The binder covers a patch of the bacterial UPF0102 protein AMK73_00335 that spans strands, a helix and nearby loops, and mixes hydrophobic side chains with glutamates. The binder is a nanobody, and numbering runs sequentially along each chain. All structures and outcomes here are computed, and none has been measured.

Target sequence: MGRRGEREAADHLKRLGYTILERNYRIRQGEIDLVAFRDGVLAFVEVRAQTEPAMVDALYTITRRKQRRIIKAAQTYVALNAVERGEVELRFDVVAVLFNDRGQRRDIRHIEGAFQETPKGFT

Starting nanobody: DVQLVESGGGVVQPGGSLRLSCVASGYTSGIFIIGWYRQAPGKEREKVAHIFSFGYKKYADSAKGRFTISRDESKNTVYLQMNSLRPEDTAAYYCRASLRGRSEAYWGQGTLVTVSS

Folding the sequences together gives this model.
Amino acid sequence: MGRRGEREAADHLKRLGYTILERNYRIRQGEIDLVAFRDGVLAFVEVRAQTEPAMVDALYTITRRKQRRIIKAAQTYVALNAVERGEVELRFDVVAVLFNDRGQRRDIRHIEGAFQETPKGFT
Amino acid sequence: DVQLVESGGGVVQPGGSLRLSCVASGYTSGIFIIGWYRQAPGKEREKVAHIFSFGYKKYADSAKGRFTISRDESKNTVYLQMNSLRPEDTAAYYCRASLRGRSEAYWGQGTLVTVSS
Repeated sequence: MGRRGEREAADHLKRLGYTILERNYRIRQGEIDLVAFRDGVLAFVEVRAQTEPAMVDALYTITRRKQRRIIKAAQTYVALNAVERGEVELRFDVVAVLFNDRGQRRDIRHIEGAFQETPKGFT
Repeated sequence: DVQLVESGGGVVQPGGSLRLSCVASGYTSGIFIIGWYRQAPGKEREKVAHIFSFGYKKYADSAKGRFTISRDESKNTVYLQMNSLRPEDTAAYYCRASLRGRSEAYWGQGTLVTVSS
């Protein structure tokens, strides 16, 4: 389910014109499901997948702890690839994938800018 | 170690054209971003144009419409085609590259461009 949800999300992003730069990027302090790029935006994507019946709104809510882990991994990614200020815009997205009880994909939604990087951070 | 060697600088009249080349060698991980900076006497170094490994190009406002960046991966070379040159384009032009998974950037020695009548 999770691996398939990530494949569905990646395919969806490709159809929207994104280039997938990384899949399952991990560091000790965090992880990012997909790193994608389109039109000057470096998107750090959390993939959420559920089977029906599910409240769709719950697919978009990312806990503060999860946000901090994604942000930490994104900061590391930028530093390790020597991305300078102003070269790209950074954005944190959610792609929500809903499956029916037979495992067929029923819906996929992309929420751009689902949360923001905070300069001071929350621990 | 990584080496970036610029060439193609010279003296040209206003309205003229030059093509700069930067040949990259000595790297073990792939190039992520490569491009051009310039520094005029008494001024801070500024970005001119760069290209990402996946083909996205970005230009400074001063370069848009006059300069074109391109890359020949088979020759590990990036080019800056400069058209409609103006005296204010006079500067040392530097190639800069960053590599995937590396936090430092690499610089060439520079090639001088002089635009004067």

At the start, the binder's CDR2 lies against target L21, F37, G40, E87 and V88. Its CDR3 reaches target E22 and L80 to A82, F32 in CDR1 rests on target N81 and V83, and framework side chains meet target E84 and E87. Every change is in the binder, and each mutant is made from and compared with the best design so far.

## Mutant 1: Y56Q/R102W

Y56Q/R102W is a poorer predicted binder than the starting design. Y56 in CDR2 lies against target F37 and G40, while R102 in CDR3 makes a backbone hydrogen bond with target L80. Glutamine gives up a flat ring and tryptophan adds bulk, but the mutant cannot be placed reliably, so either could be responsible.

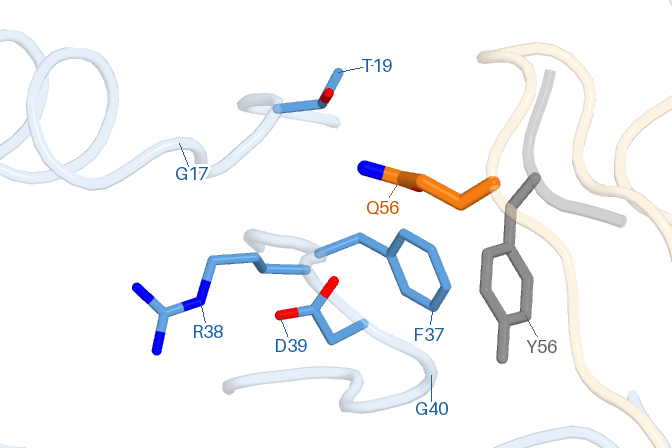
Y56Q near target F37 and G40, with the old side chain gray, the new one orange and target residues blue. Each close-up shows one of several predicted models, with close polar atoms joined by dashes; the text follows the consensus of the predictions, so the two can differ.

## Mutant 2: F54L/G101D

F54L/G101D underperforms in silico. F54 in CDR2 covers target L21 and F37, and G101 in CDR3 hydrogen-bonds through its backbone to target L80 and N81. Leucine offers less surface, and aspartate brings negative charge toward an acidic patch. These are only possible causes, since the mutant's position on the target is uncertain.

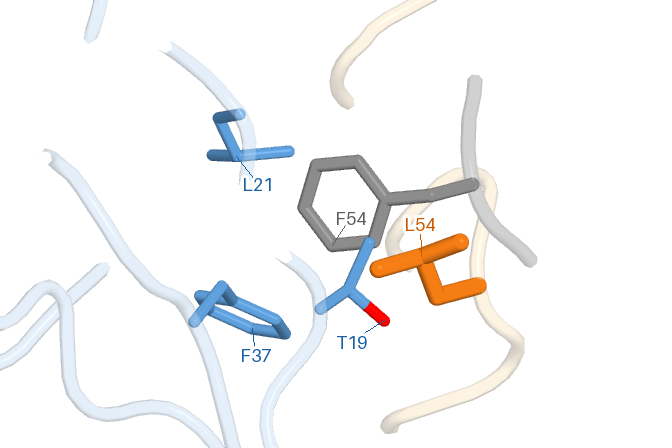
F54L beside target T19, L21 and F37.

## Mutant 3: H50R/F54R

Predicted affinity is much lower with H50R/F54R, and no dependable complex emerges. The CDR2 rings being replaced rest on target E87 (H50) and on target L21 and F37 (F54). Arginine might complement the glutamate, but at 54 it would put a charge against hydrophobic surface.

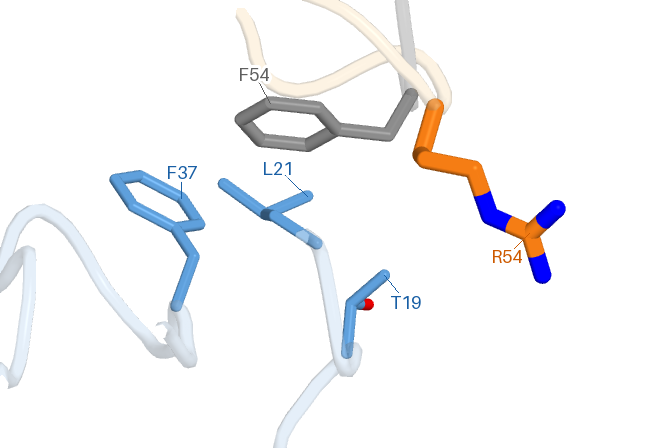
F54R laid onto the earlier design's pose, with target T19, L21 and F37.

## Mutant 4: R100N

R100N is computed to be unfavorable. R100 in CDR3 forms a salt bridge with target E22, which the shorter, neutral asparagine cannot reproduce. The mutant's binding mode is unresolved, but this lone change suggests that the charge pair helps anchor the loop.

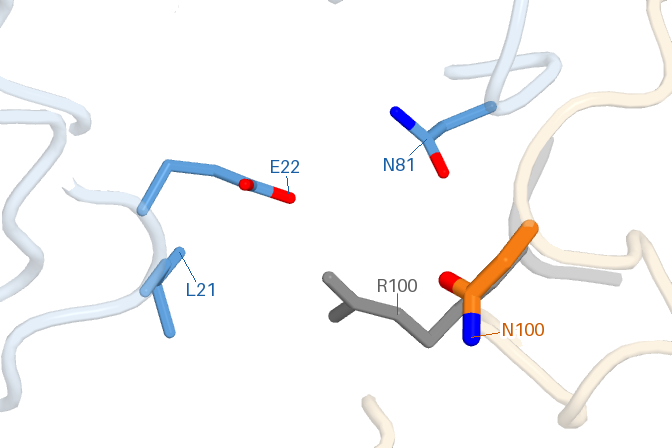
R100N near target L21, E22 and N81.

## Mutant 5: Y56F/R100S

With Y56F/R100S, predicted affinity is lower. Phenylalanine keeps the ring that lies on target F37 and G40, while serine removes the charge facing target E22. The mutant has no trustworthy placement. Losing the salt bridge could be explanation enough, leaving the role of the tyrosine hydroxyl open.

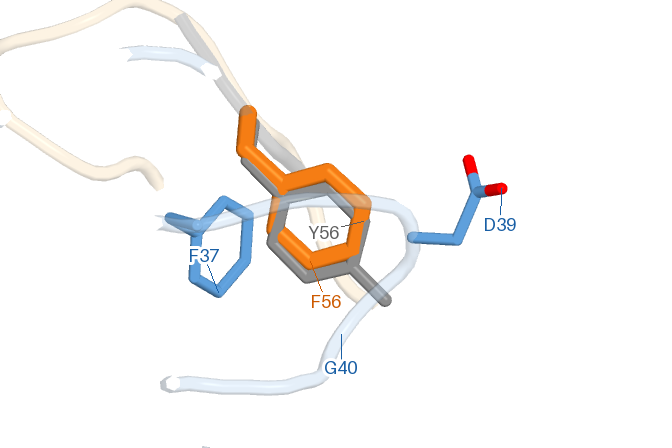
Y56F beside target F37, D39 and G40.

## Mutant 6: F54I/R102W

F54I/R102W is a poorer predicted binder. A branched side chain replaces the ring on target L21 and F37, and a bulky one sits where the binder's backbone meets target L80. The new contacts cannot be established, nor the two effects separated.

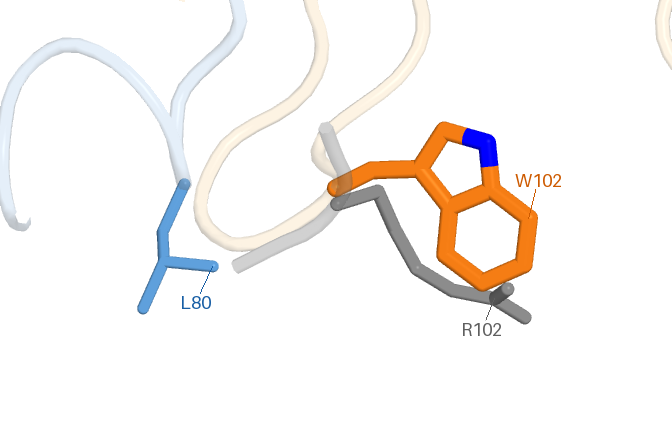
R102W next to target L80.

## Mutant 7: S98T

S98T leaves predicted affinity about the same. S98 in CDR3 hydrogen-bonds to the backbone of target N81 and touches A82. Threonine keeps only the A82 contact, so a small side chain can apparently manage without that bond. The starting design remains the best so far.

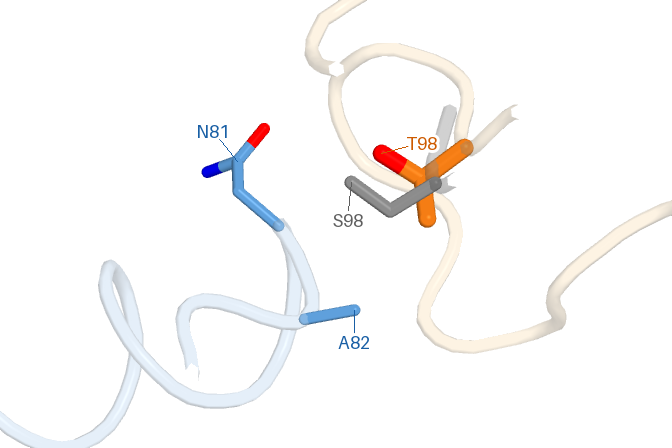
S98T beside target N81 and A82.

## Mutant 8: S103P

In silico, S103P is roughly neutral. S103 in CDR3 only grazes target A79, L80 and A82, whereas proline rests against L80. The added hydrophobic contact brings no evident benefit, and the change is not kept.

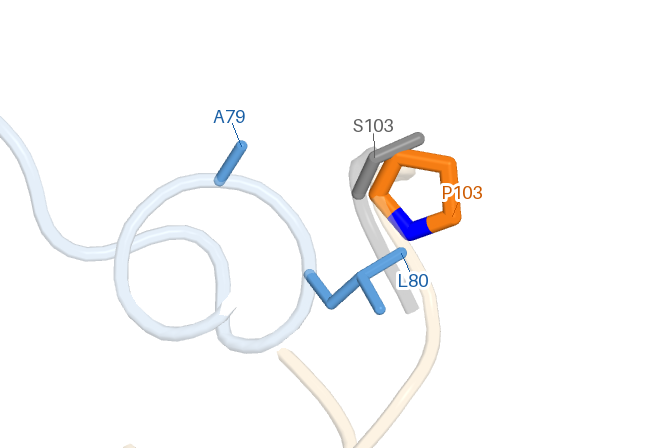
S103P near target A79 and L80.

## Mutant 9: S53W/S103G

S53W/S103G outperforms the starting design in silico. S53 in CDR2 has no lasting contact, but tryptophan reaches target L21. Glycine at 103 forms a backbone hydrogen bond with target L80, and binder F32 gains contact with target Y77. Extra hydrophobic cover and a more pliable CDR3 may each contribute. Both changes are carried forward.

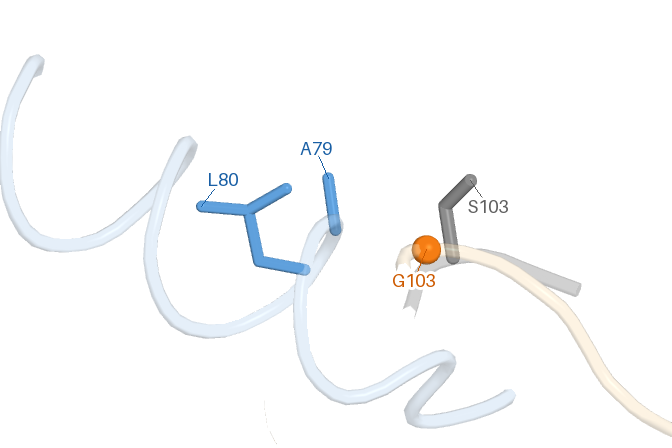
S103G near target A79 and L80.

## Mutant 10: F52Y

F52Y is computed to be favorable. In CDR2, phenylalanine lies against target V88, whereas tyrosine hydrogen-bonds to target E87. Binder Y56 now takes up the V88 contact and bonds to the E87 backbone. The gain probably comes from this rearrangement, although binder K58 loses its bonds to the backbone of target G86 and E87, and binder R96 its salt bridge with target E84. The change is kept.

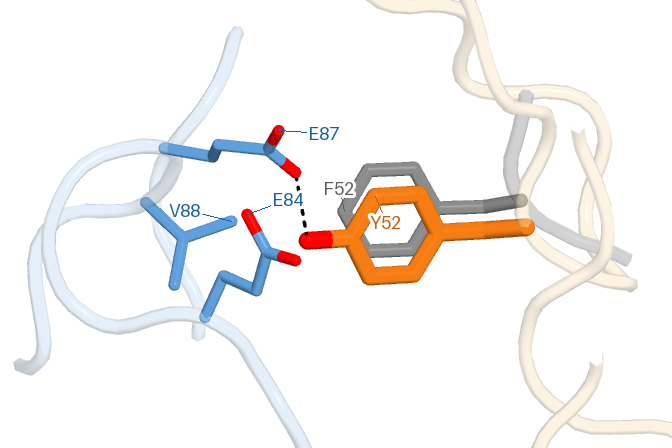
F52Y among target E84, E87 and V88.

## Mutant 11: Y52F/R100P

Y52F/R100P is a far poorer predicted binder than the best design so far. F52 returns to target V88, and binder Y52, Y56 and K47 no longer supply their polar bonds to target E87. Proline gives up the salt bridge with target E22 and only brushes L80 and N81. Some contacts form elsewhere, including binder K58 with the target G86 backbone, but evidently do not compensate.

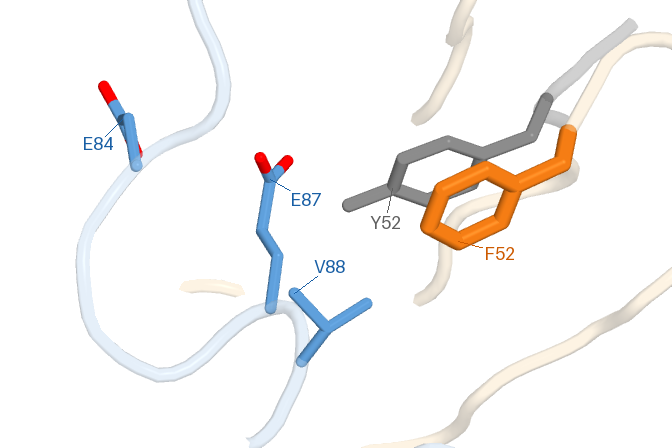
Y52F among target E84, E87 and V88.

## Mutant 12: R100Q/G103Y

Predicted affinity is sharply lower for R100Q/G103Y. Glutamine cannot form the salt bridge with target E22. Tyrosine may also crowd position 103, where glycine now lightly touches target A79 and L80. The modelled complex is too uncertain to show which matters more.

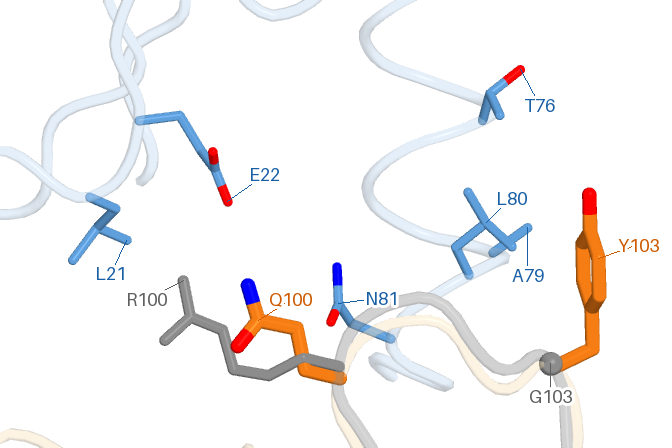
R100Q/G103Y near target E22, A79, L80 and N81.

## Mutant 13: G101L/A105L

G101L/A105L is a better predicted binder. Leucine at 101 keeps glycine's backbone hydrogen bond to target N81 and adds contact with target Y25, Y77 and L80, a good hydrophobic match. Position 105, also in CDR3, goes from no stable contact to grazing target A82. Binder R96 regains its salt bridge with target E84, and binder G103 its backbone bond with target L80. L101 looks like the main contributor, though it is not tested alone. Both changes are kept.

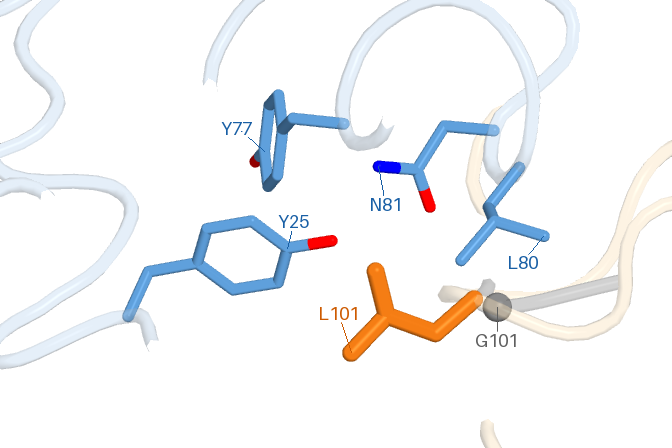
G101L among target Y25, Y77, L80 and N81.

## Mutant 14: K57I

Predicted affinity is higher with K57I. Neither side chain at this CDR2 position makes lasting contact with the target, so direct contacts do not explain the result. Elsewhere, binder I33 gains target V83 and binder Y52 settles against target E87, while binder R96 loses target E84. Isoleucine may favor a slightly different CDR2 shape. This becomes the best design so far.

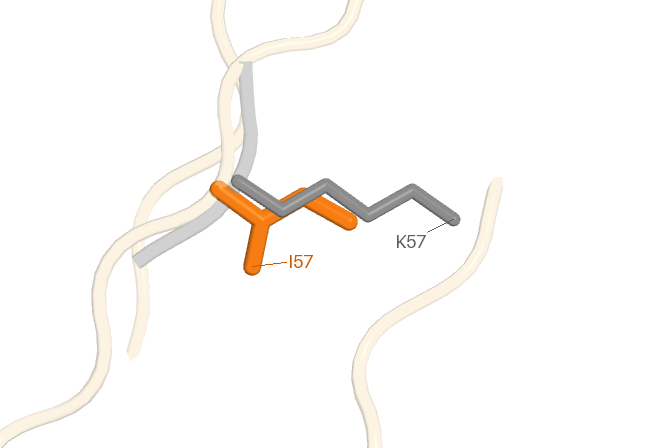
K57I, with no target residue close enough to be drawn.

## Mutant 15: I33A/R96Y

I33A/R96Y is computed to be strongly unfavorable. Alanine in CDR1 loses isoleucine's contact with target V83. In CDR3, R96 only skims target A82, and tyrosine finds no stable partner. Binder H50 also loses its packing on target E84, and binder Y52 its packing on V83 and E87. The pair seems to loosen this part of the interface.

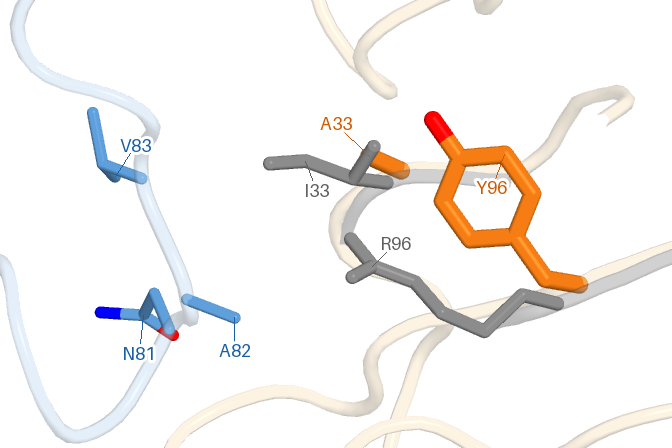
I33A/R96Y near target N81, A82 and V83.

## Mutant 16: L101W

L101W underperforms in silico. Tryptophan keeps contact with target Y25 and Y77 and the backbone bond to N81. It adds packing on target E22 and N81, and trades packing on L80 for a backbone bond. However, binder I33 loses target V83, and binder Y37 and K47 lose their bonds to target E84, although binder R96 regains its own. The larger ring may shift the nanobody at the expense of these more distant contacts.

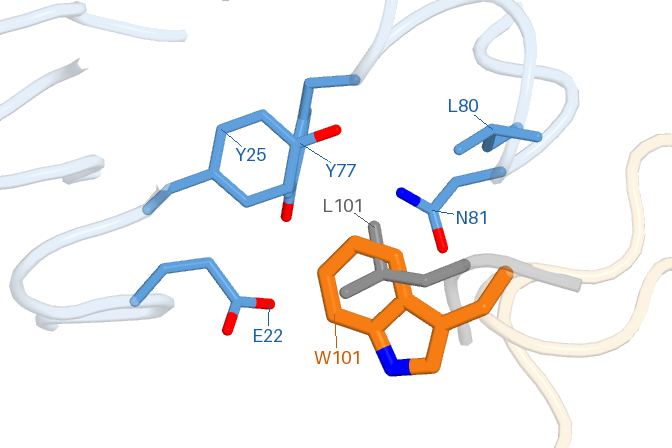
L101W among target E22, Y25, Y77, L80 and N81.

## Mutant 17: S98Y/R102G

S98Y/R102G underperforms by a wide margin in silico. S98 hydrogen-bonds to the target N81 backbone, while R102 now has only slight contact with target L80. Tyrosine may be too large to fit, and glycine may slacken CDR3, but there is no reliable structure to check either idea.

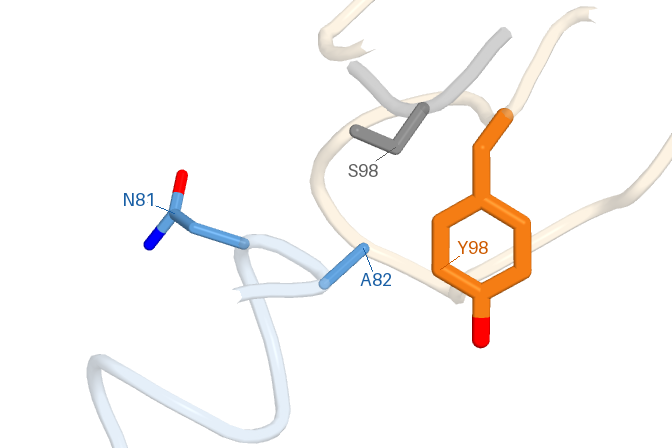
S98Y beside target N81 and A82.

## Mutant 18: S98L

S98L alone gives much lower predicted affinity, and its placement is uncertain. Leucine cannot make serine's hydrogen bond to the target N81 backbone. Threonine lost that bond in an earlier design without apparent cost, so bulk is the likelier problem, which also fits the S98Y result.

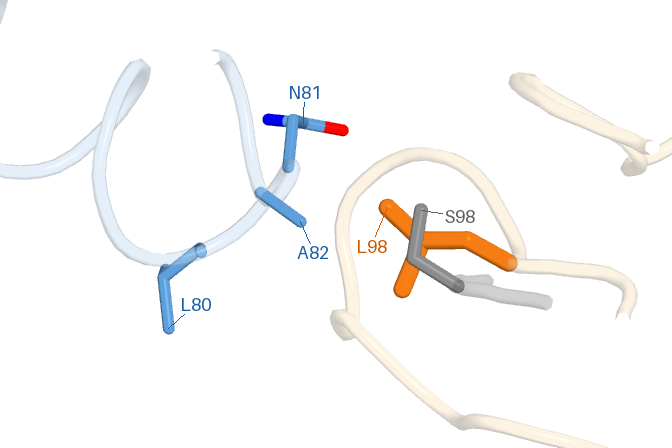
S98L near target L80, N81 and A82.

## Mutant 19: Y52F/L101Y

Y52F/L101Y is a much poorer predicted binder. F52 swaps contact with target V83 and E87 for V88, and the hydrogen bonds from binder positions 52 and 56 to E87 disappear. Y101 bonds to target E22, L80 and N81 and retains Y77, but no longer packs against Y25 or L80. Binder R96 regains target E84 while binder H50 loses it. The missing hydroxyl at 52 and the large ring at 101 probably both count against it.

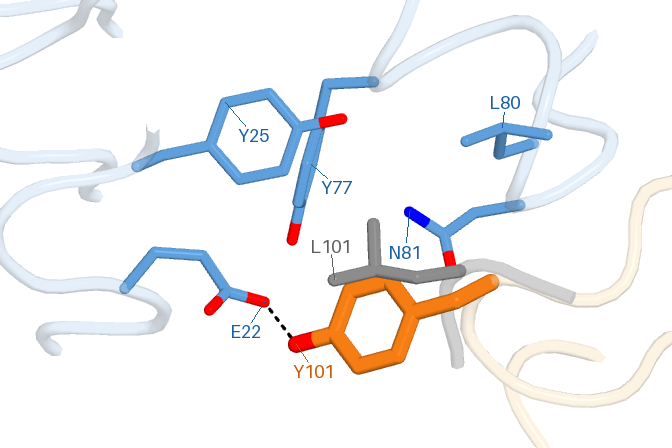
L101Y among target E22, Y25, Y77, L80 and N81.

## What this target wants from a binder

The best design overall is mutant 14, carrying F52Y/S53W/K57I/G101L/S103G/A105L. It is a far better predicted binder than the start, and its interface is modelled with confidence.

Final nanobody: DVQLVESGGGVVQPGGSLRLSCVASGYTSGIFIIGWYRQAPGKEREKVAHIYWFGYIKYADSAKGRFTISRDESKNTVYLQMNSLRPEDTAAYYCRASLRLRGELYWGQGTLVTVSS

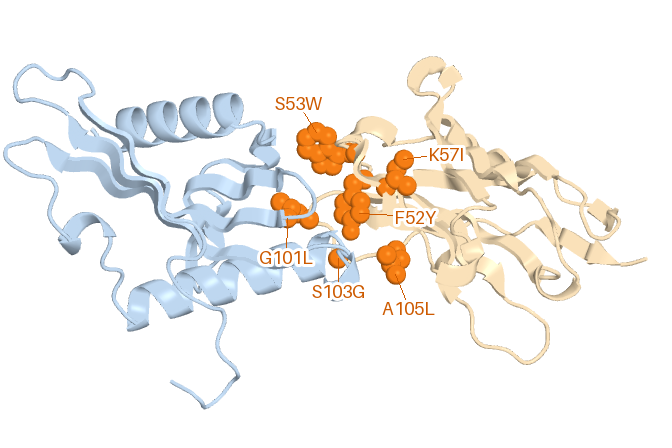
The final complex, with the target pale blue, the binder pale orange and side chains that differ from the start as orange spheres.

The predictions favor polar partners for the target's glutamates: binder R100 for E22, Y52 and H50 for E87, Y37 for E84, and K47 for both E84 and E87. Single changes directly support arginine at 100 and tyrosine at 52.

They also favor hydrophobic cover. Binder W53, F54 and Y56 spread their rings over target L21, F37 and V88, while binder F32 and I33 cover target V83. The case for these rests on contacts and paired changes. A medium-sized hydrophobic residue, leucine at 101, suits target Y25, Y77 and L80, and isoleucine at 57 appears to help indirectly.

Where CDR3 runs close to target L80 to A82, the predictions favor small residues: serine or threonine at 98, and probably glycine at 103. They argue against bulk at 98, large rings at 101, removing the charge at 100 and dropping the hydroxyl at 52.